Q: A histidine sits among aromatic and aliphatic side chains on the target, a DUF4286 family protein from Actinomycetes, facing a 90-residue helical minibinder.

The target sequence is: MAKGILYVESRPNSPEEAAAFNSWYDQTHMKEMLGIDGIVSARRFAPVTGDGPFVAVYEIEAEDIAIVQARLGETTKAGGFSPPVGLSTDPPPTVRFYRDITAPAP

The starting binder is: SEEEEKKKAKKLKKEYKKAMPKIIKKMGIKANKDPKEKEKIIKEADKEFVKQANKILHEYTDSDTEHVKFLYVFMGYRAKFPDLVKKILN

Co-folded model of the target and the binder:
């Protein structure tokens, strides 16, 4: 069983659209992401200071992290994610997968 | 690398921008004043965008697992397309 995270940075188009962006993220998008087999939990973070991006961290548990990557790719290709609201593509969101490398307890 | 991913994202954005008017022309979307037909046309245009945008994505990525790196670029342009279609229908 492989464990890891999907780390996502994204921004609203403008401060005026931030409320709609966060509402779409929290009420629609995270539910759709959690519907992907192998994504077991999700948390969102706002920057403490400044105008940095919002962060979403998804916990992954699957036989292989690549399986979850493929499921996400397939869902995207099928148009299975609802259209975002207020999501900026400038800069493009950052999407990264990380494998859990925490040493087991002795 | 992160720099290569940024370059691919910029190229995808450019290609999606070029594709949106072409998709509208290809579908033959025309002015329509019937509200039931407008919603149907918008839904059909969204399906055609998804189809054509996936073709573009496949040209710029080597695998389904690589697609996920650009899913929000795809979703962002998908969200812009209905507004463009509505402008044409009005």
């Amino acid at each position: 069983m492989a464990k890891g995270i999907l780390y996502v940075e994204s921004r609203p188009n403008s401060p005026e659209e931030a409320a709609a962006f966060n509402s779409w993220y929290d009420q629609t998008h995270m539910k759709e992401m959690l519907g992907i087999d192998g994504i077991v939990s999700a948390r969102r973070f706002a920057p403490v200071t400044g105008d940095g991006p919002f962060v979403a961290v998804y916990e992954i548990e699957a036989e292989d992290i690549a399986i979850v990557q493929a499921r996400l790719g397939e869902t995207t290709k099928a148009g299975g994610f609802s259209p975002p609201v207020g999501l900026s593509t400038d800069p493009p969101p950052t999407v990264r997968f990380y494998r859990d490398i925490t040493a087991p307890a002795p | 690398s992160e720099e290569e991913e940024k370059k691919k994202a910029k190229k995808l954005k450019k290609e999606y921008k070029k594709a949106m008017p072409k998709i509208i022309k290809k579908m033959g979307i025309k002015a329509n004043k019937d509200p039931k037909e407008k919603e149907k046309i918008i839904k059909e245009a969204d399906k055609e965008f998804v189809k054509q945008a996936n073709k573009i994505l496949h040209e710029y990525t080597d695998s389904d697992t690589e697609h996920v790196k650009f899913l929000y670029v795809f979703m962002g342009y998908r969200a812009k397309f209905p507004d463009l279609v509505k402008k044409i229908l009005n």

What meets that histidine?

A: Binder Y72, in helix 3, hydrogen-bonds to it at target position H29. All structures and binding effects here are computed, so they are presumably sensible guesses rather than measurements. Each mutant is compared with the template, the best design so far.

Q: Binder R78, in helix 3, hydrogen-bonds to the backbone of target G79 and F81. What does R78L do?

A: It is predicted to diminish binding sharply, leaving no reliable placement for the binder. Leucine's side chain cannot donate hydrogen bonds, which this target loop probably needs.

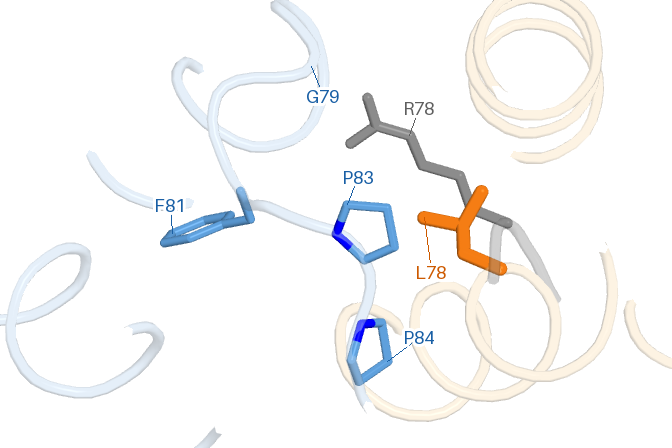
R78L near target G79, F81, P83 and P84, with the old side chain gray, the new one orange and target residues blue. Each close-up shows one of several predicted models, with close polar atoms joined by dashes; some don't hold up in repeat predictions, and the text doesn't count them.

Q: What about polar R78N, with Y77H replacing a tyrosine that rests on target T89?

A: The pair comes out far behind in the prediction, and the docking is uncertain. Asparagine may be too short to replace arginine, though Y77H could also contribute.

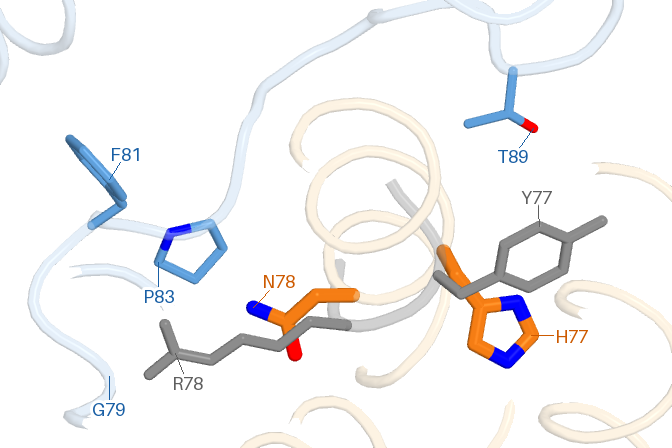
R78N and Y77H near target G79, F81, P83 and T89.

Q: Binder L71, in helix 3, lies against target T76. How does L71M fare?

A: It is expected to enhance affinity and enters the template. Methionine keeps T76 and adds target F81, although binder V50 loses target G79. The longer, flexible chain plausibly reaches further into this hydrophobic patch.

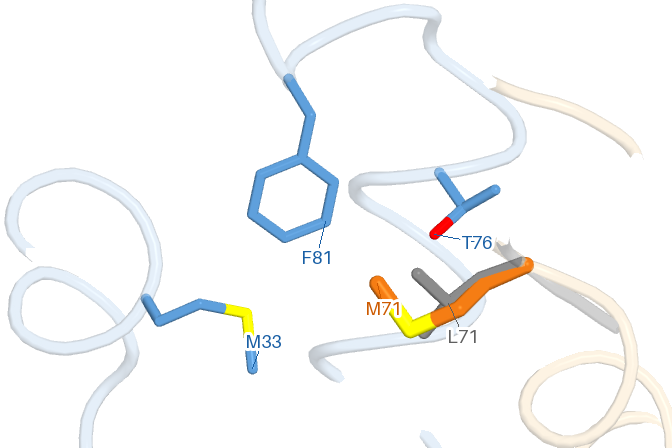
L71M beside target M33, T76 and F81.

Q: And K69A, where the helix 3 lysine only grazes target V95?

A: That is predicted to diminish binding. Alanine makes no lasting contact, and binder K13 and Y77 lose their hold on target T89, while binder V50 and M75 gain packing. The cost may be indirect.

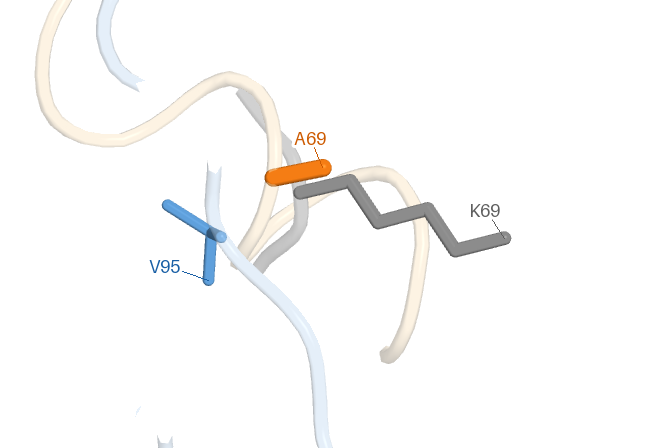
K69A beside target V95.

Q: Binder H67, also in helix 3, brushes target K77. What happens with H67V?

A: The mutant comes out ahead in the prediction and becomes the template. Valine nestles against target G73 and K77, and binder D64 and T65 gain contacts along the same target helix. A compact side chain probably suits the space over glycine.

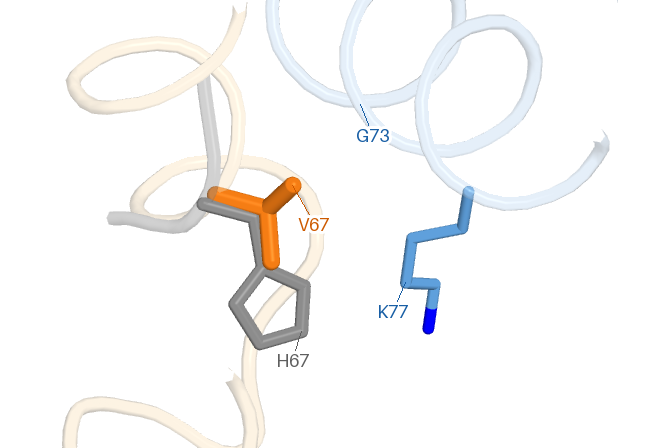
H67V beside target G73 and K77.

Q: Binder N54, in helix 2, hydrogen-bonds to the backbone of target K77, and M71 touches target T76 and F81. What of N54D with M71S?

A: Together they are expected to reduce affinity greatly. Aspartate hardly reaches K77, and serine retains only T76. Losing a hydrogen-bond donor and losing hydrophobic reach could both matter.

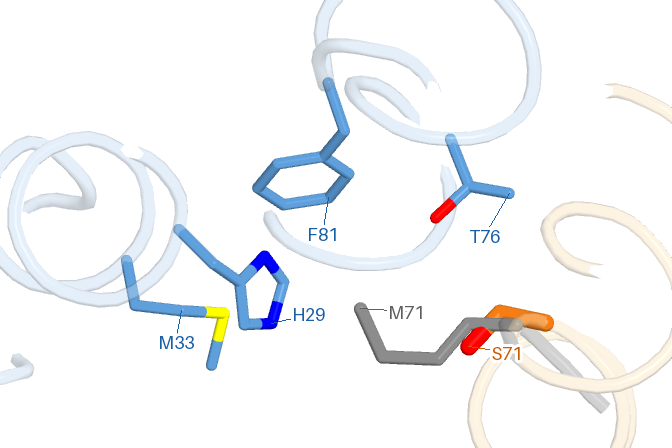
M71S near target H29, M33, T76 and F81.

Q: Binder E2, in helix 1, forms a salt bridge with target R96, while Y72 sits among target V8, H29, L87, P93 and V95. How do E2Q and Y72M perform?

A: They fall far behind in the prediction, with no dependable bound arrangement. One substitution removes a charge and the other a ring and its hydroxyl, so this mutant cannot separate their effects.

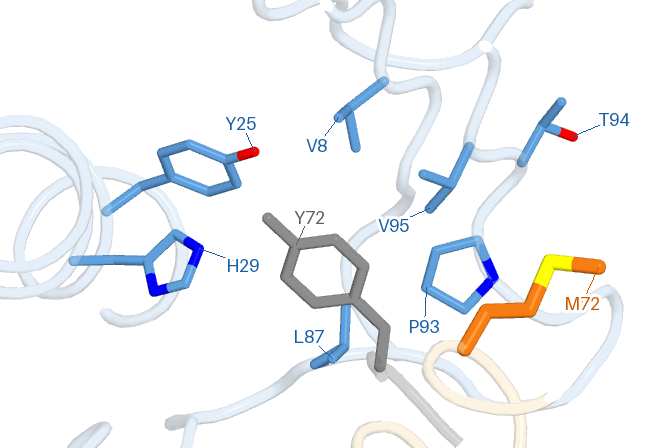
Y72M among target residues including V8, H29, L87 and V95.

Q: What about Y72I alone, in that same pocket?

A: It is predicted to diminish binding severely, and the binder's position is again unresolved. Hydrophobicity alone seems insufficient. The pocket probably needs tyrosine's flat ring, its hydrogen bond to target H29, or both.

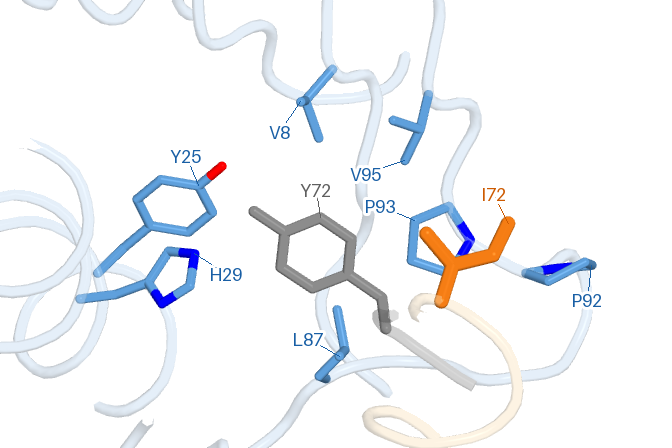
Y72I among target residues including V8, Y25, H29 and P93.

Q: N54S changes the backbone partner of target K77, and T65E changes a helix 3 residue touching target A66, Q69 and A70. What follows?

A: This pair is predicted to boost binding greatly, and both join the template. Serine preserves the backbone hydrogen bond, while glutamate lies against target Q69 and F97. Target K77 gains a hydrogen bond from binder H58 and loses its salt bridge with binder D64. The helices may settle more favorably, but neither substitution can take sole credit.

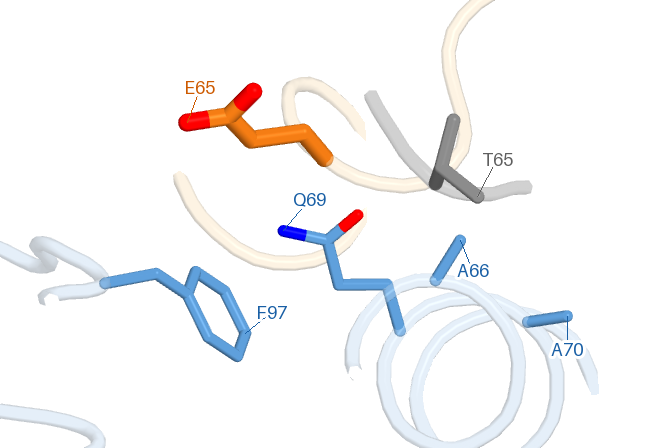
T65E near target A66, Q69, A70 and F97.

Q: Binder H58, in helix 2, now bonds to target K77, and K69 touches target V95 near positively charged R96. What about H58E with K69R?

A: Predicted binding is essentially unchanged, so the template stays. Glutamate forms a salt bridge with K77, while arginine loses V95 and remains near R96. A gain and a loss may cancel, or both may be unimportant.

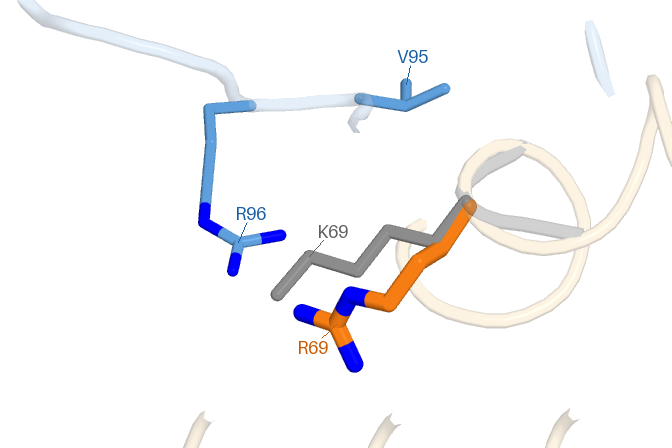
K69R beside target V95 and R96.

Q: Binder K13, in helix 1, bonds to the backbone of target T89 and pairs with target D90. What if K13N accompanies K69L, beside target V95?

A: Affinity is expected to be much reduced. Asparagine keeps the backbone bond and leucine keeps V95, but the D90 salt bridge disappears. That loss may matter, as may removing the lysine at binder position 69.

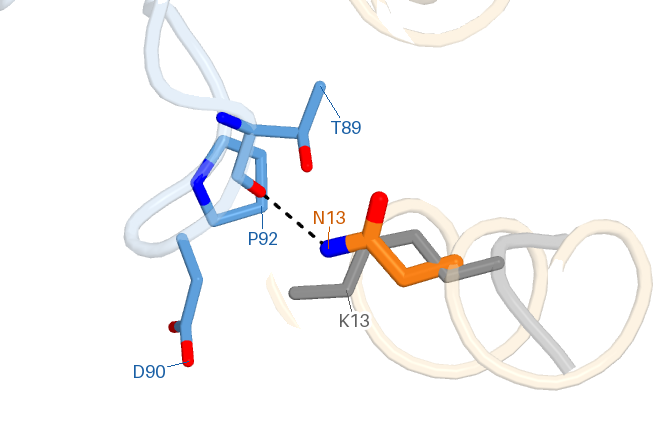
K13N near target T89, D90 and P92.

Q: Binder S54 hydrogen-bonds to the backbone of target K77. Does S54T change anything?

A: It comes out behind in the prediction. Threonine makes the same contacts, so they do not explain the result.

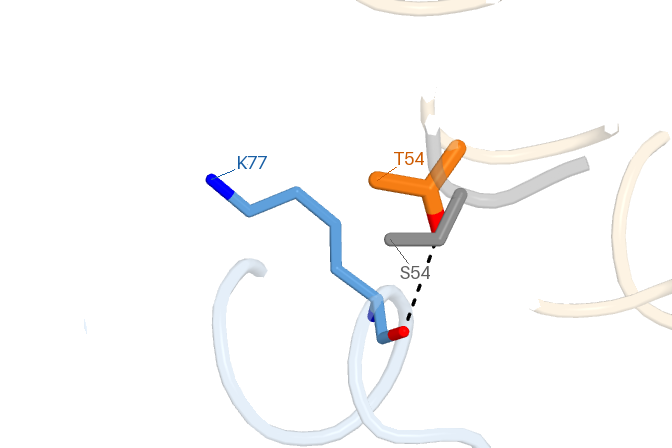
S54T beside target K77.

Q: Binder E65 touches target Q69 and F97, and K69 touches target V95. How about E65Q with K69W?

A: The combination is predicted to diminish binding substantially. Glutamine keeps Q69 but loses F97, and tryptophan merely skims V95. The bulky ring may fit poorly, though either substitution could be responsible.

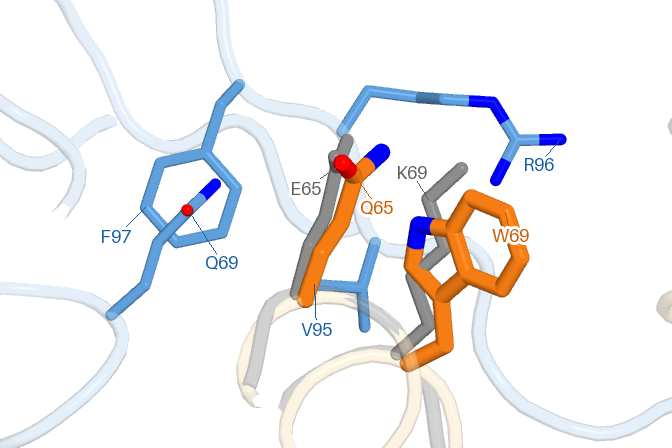
K69W and E65Q near target Q69, V95, R96 and F97.

Q: And K69Y by itself, at that contact with target V95?

A: The prediction puts it far behind. Tyrosine still meets V95, but binder H58 loses its bond to target K77. Across these variants, a flexible, positive side chain seems preferred despite nearby target R96, for reasons the contacts leave unclear.

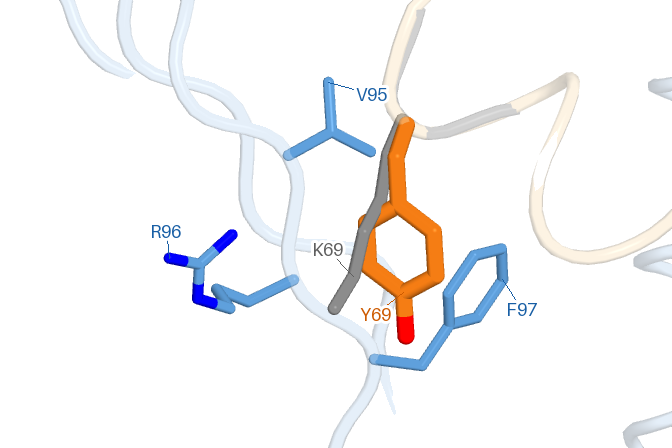
K69Y near target V95, R96 and F97.

Q: Binder F74, in helix 3, covers target T76. What does F74D do alongside K69R, next to target V95?

A: This mutant is expected to reduce affinity steeply. Aspartate scarcely meets T76 and arginine loses V95, while binder H58 loses its bond to target K77 and R78 leaves target P83. Since K69R is tolerated alongside H58E, the likelier cause is putting a charge where a nonpolar ring sits.

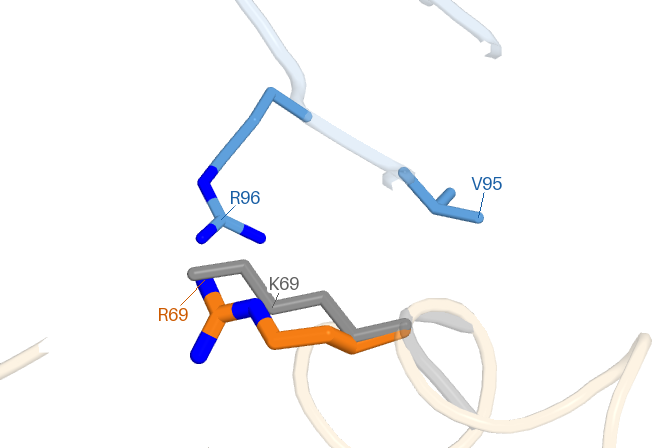
K69R next to target V95 and R96.

Q: In helix 3, binder V73 lightly touches target T89 and P92, and P82 has no persistent partner. What comes of V73L with P82L?

A: They are predicted to boost binding, and both are carried forward. L73 rests on target T89 and L82 on target P83. Binder K13 and K80 gain packing, while A9 and K69 lose some. The leucines plausibly extend nonpolar coverage of the target loop, and removing proline may also steady the helix, but their shares are unknown.

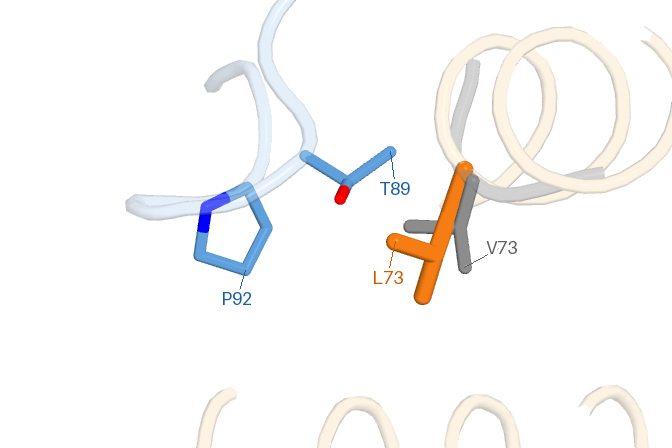
V73L beside target T89 and P92.

Q: Binder K80, in helix 3, leans on target T89. What is the effect of K80T?

A: It comes out level in the prediction and is not kept. Threonine has no stable target contact, and binder K13 loses target D90 and P92, while binder V67 and F74 gain target K77. These shifts may offset each other.

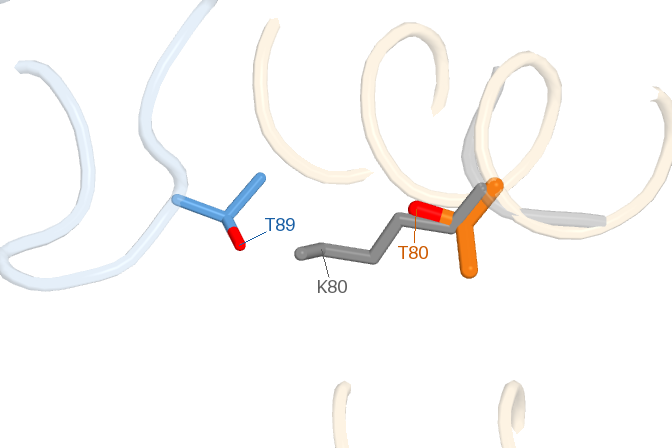
K80T beside target T89.

Q: Which design ranks highest overall?

A: The one carrying N54S, T65E, H67V, L71M, V73L and P82L, which comes out far ahead of the start in the prediction.

Its sequence is: SEEEEKKKAKKLKKEYKKAMPKIIKKMGIKANKDPKEKEKIIKEADKEFVKQASKILHEYTDSDEEVVKFMYLFMGYRAKFLDLVKKILN

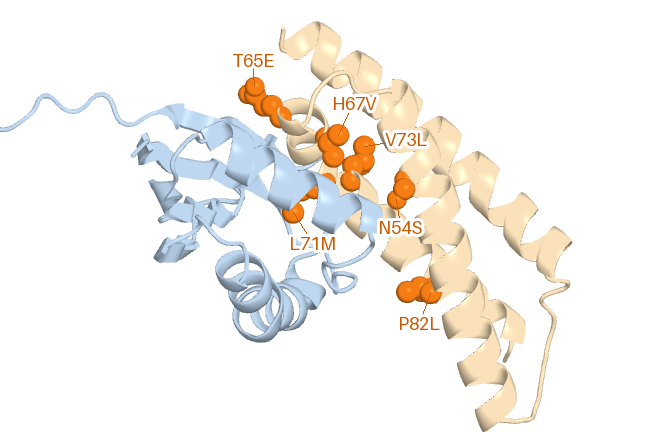
The final complex, with the target pale blue, the binder pale orange and side chains that differ from the start as orange spheres.

Q: What does this target want from a binder?

A: The predictions favor an interface carried by binder helix 3, with Y72 in the pocket around target H29 and R78 bonding to the backbone of target G79 and F81. Around these, they favor nonpolar binder residues: compact valine at 67, methionine at 71, probably phenylalanine at 74, and the leucine pair at 73 and 82. Binder V68 and M75 also sit in the interface, though neither is varied.

Among the binder's polar positions, the predictions favor serine at 54 together with glutamate at 65, lysine or perhaps arginine at 69, and possibly lysine at 13. They argue against aliphatic replacements at 72, shorter side chains at 78, threonine at 54, alanine or aromatic rings at 69, and probably a negative charge at 74.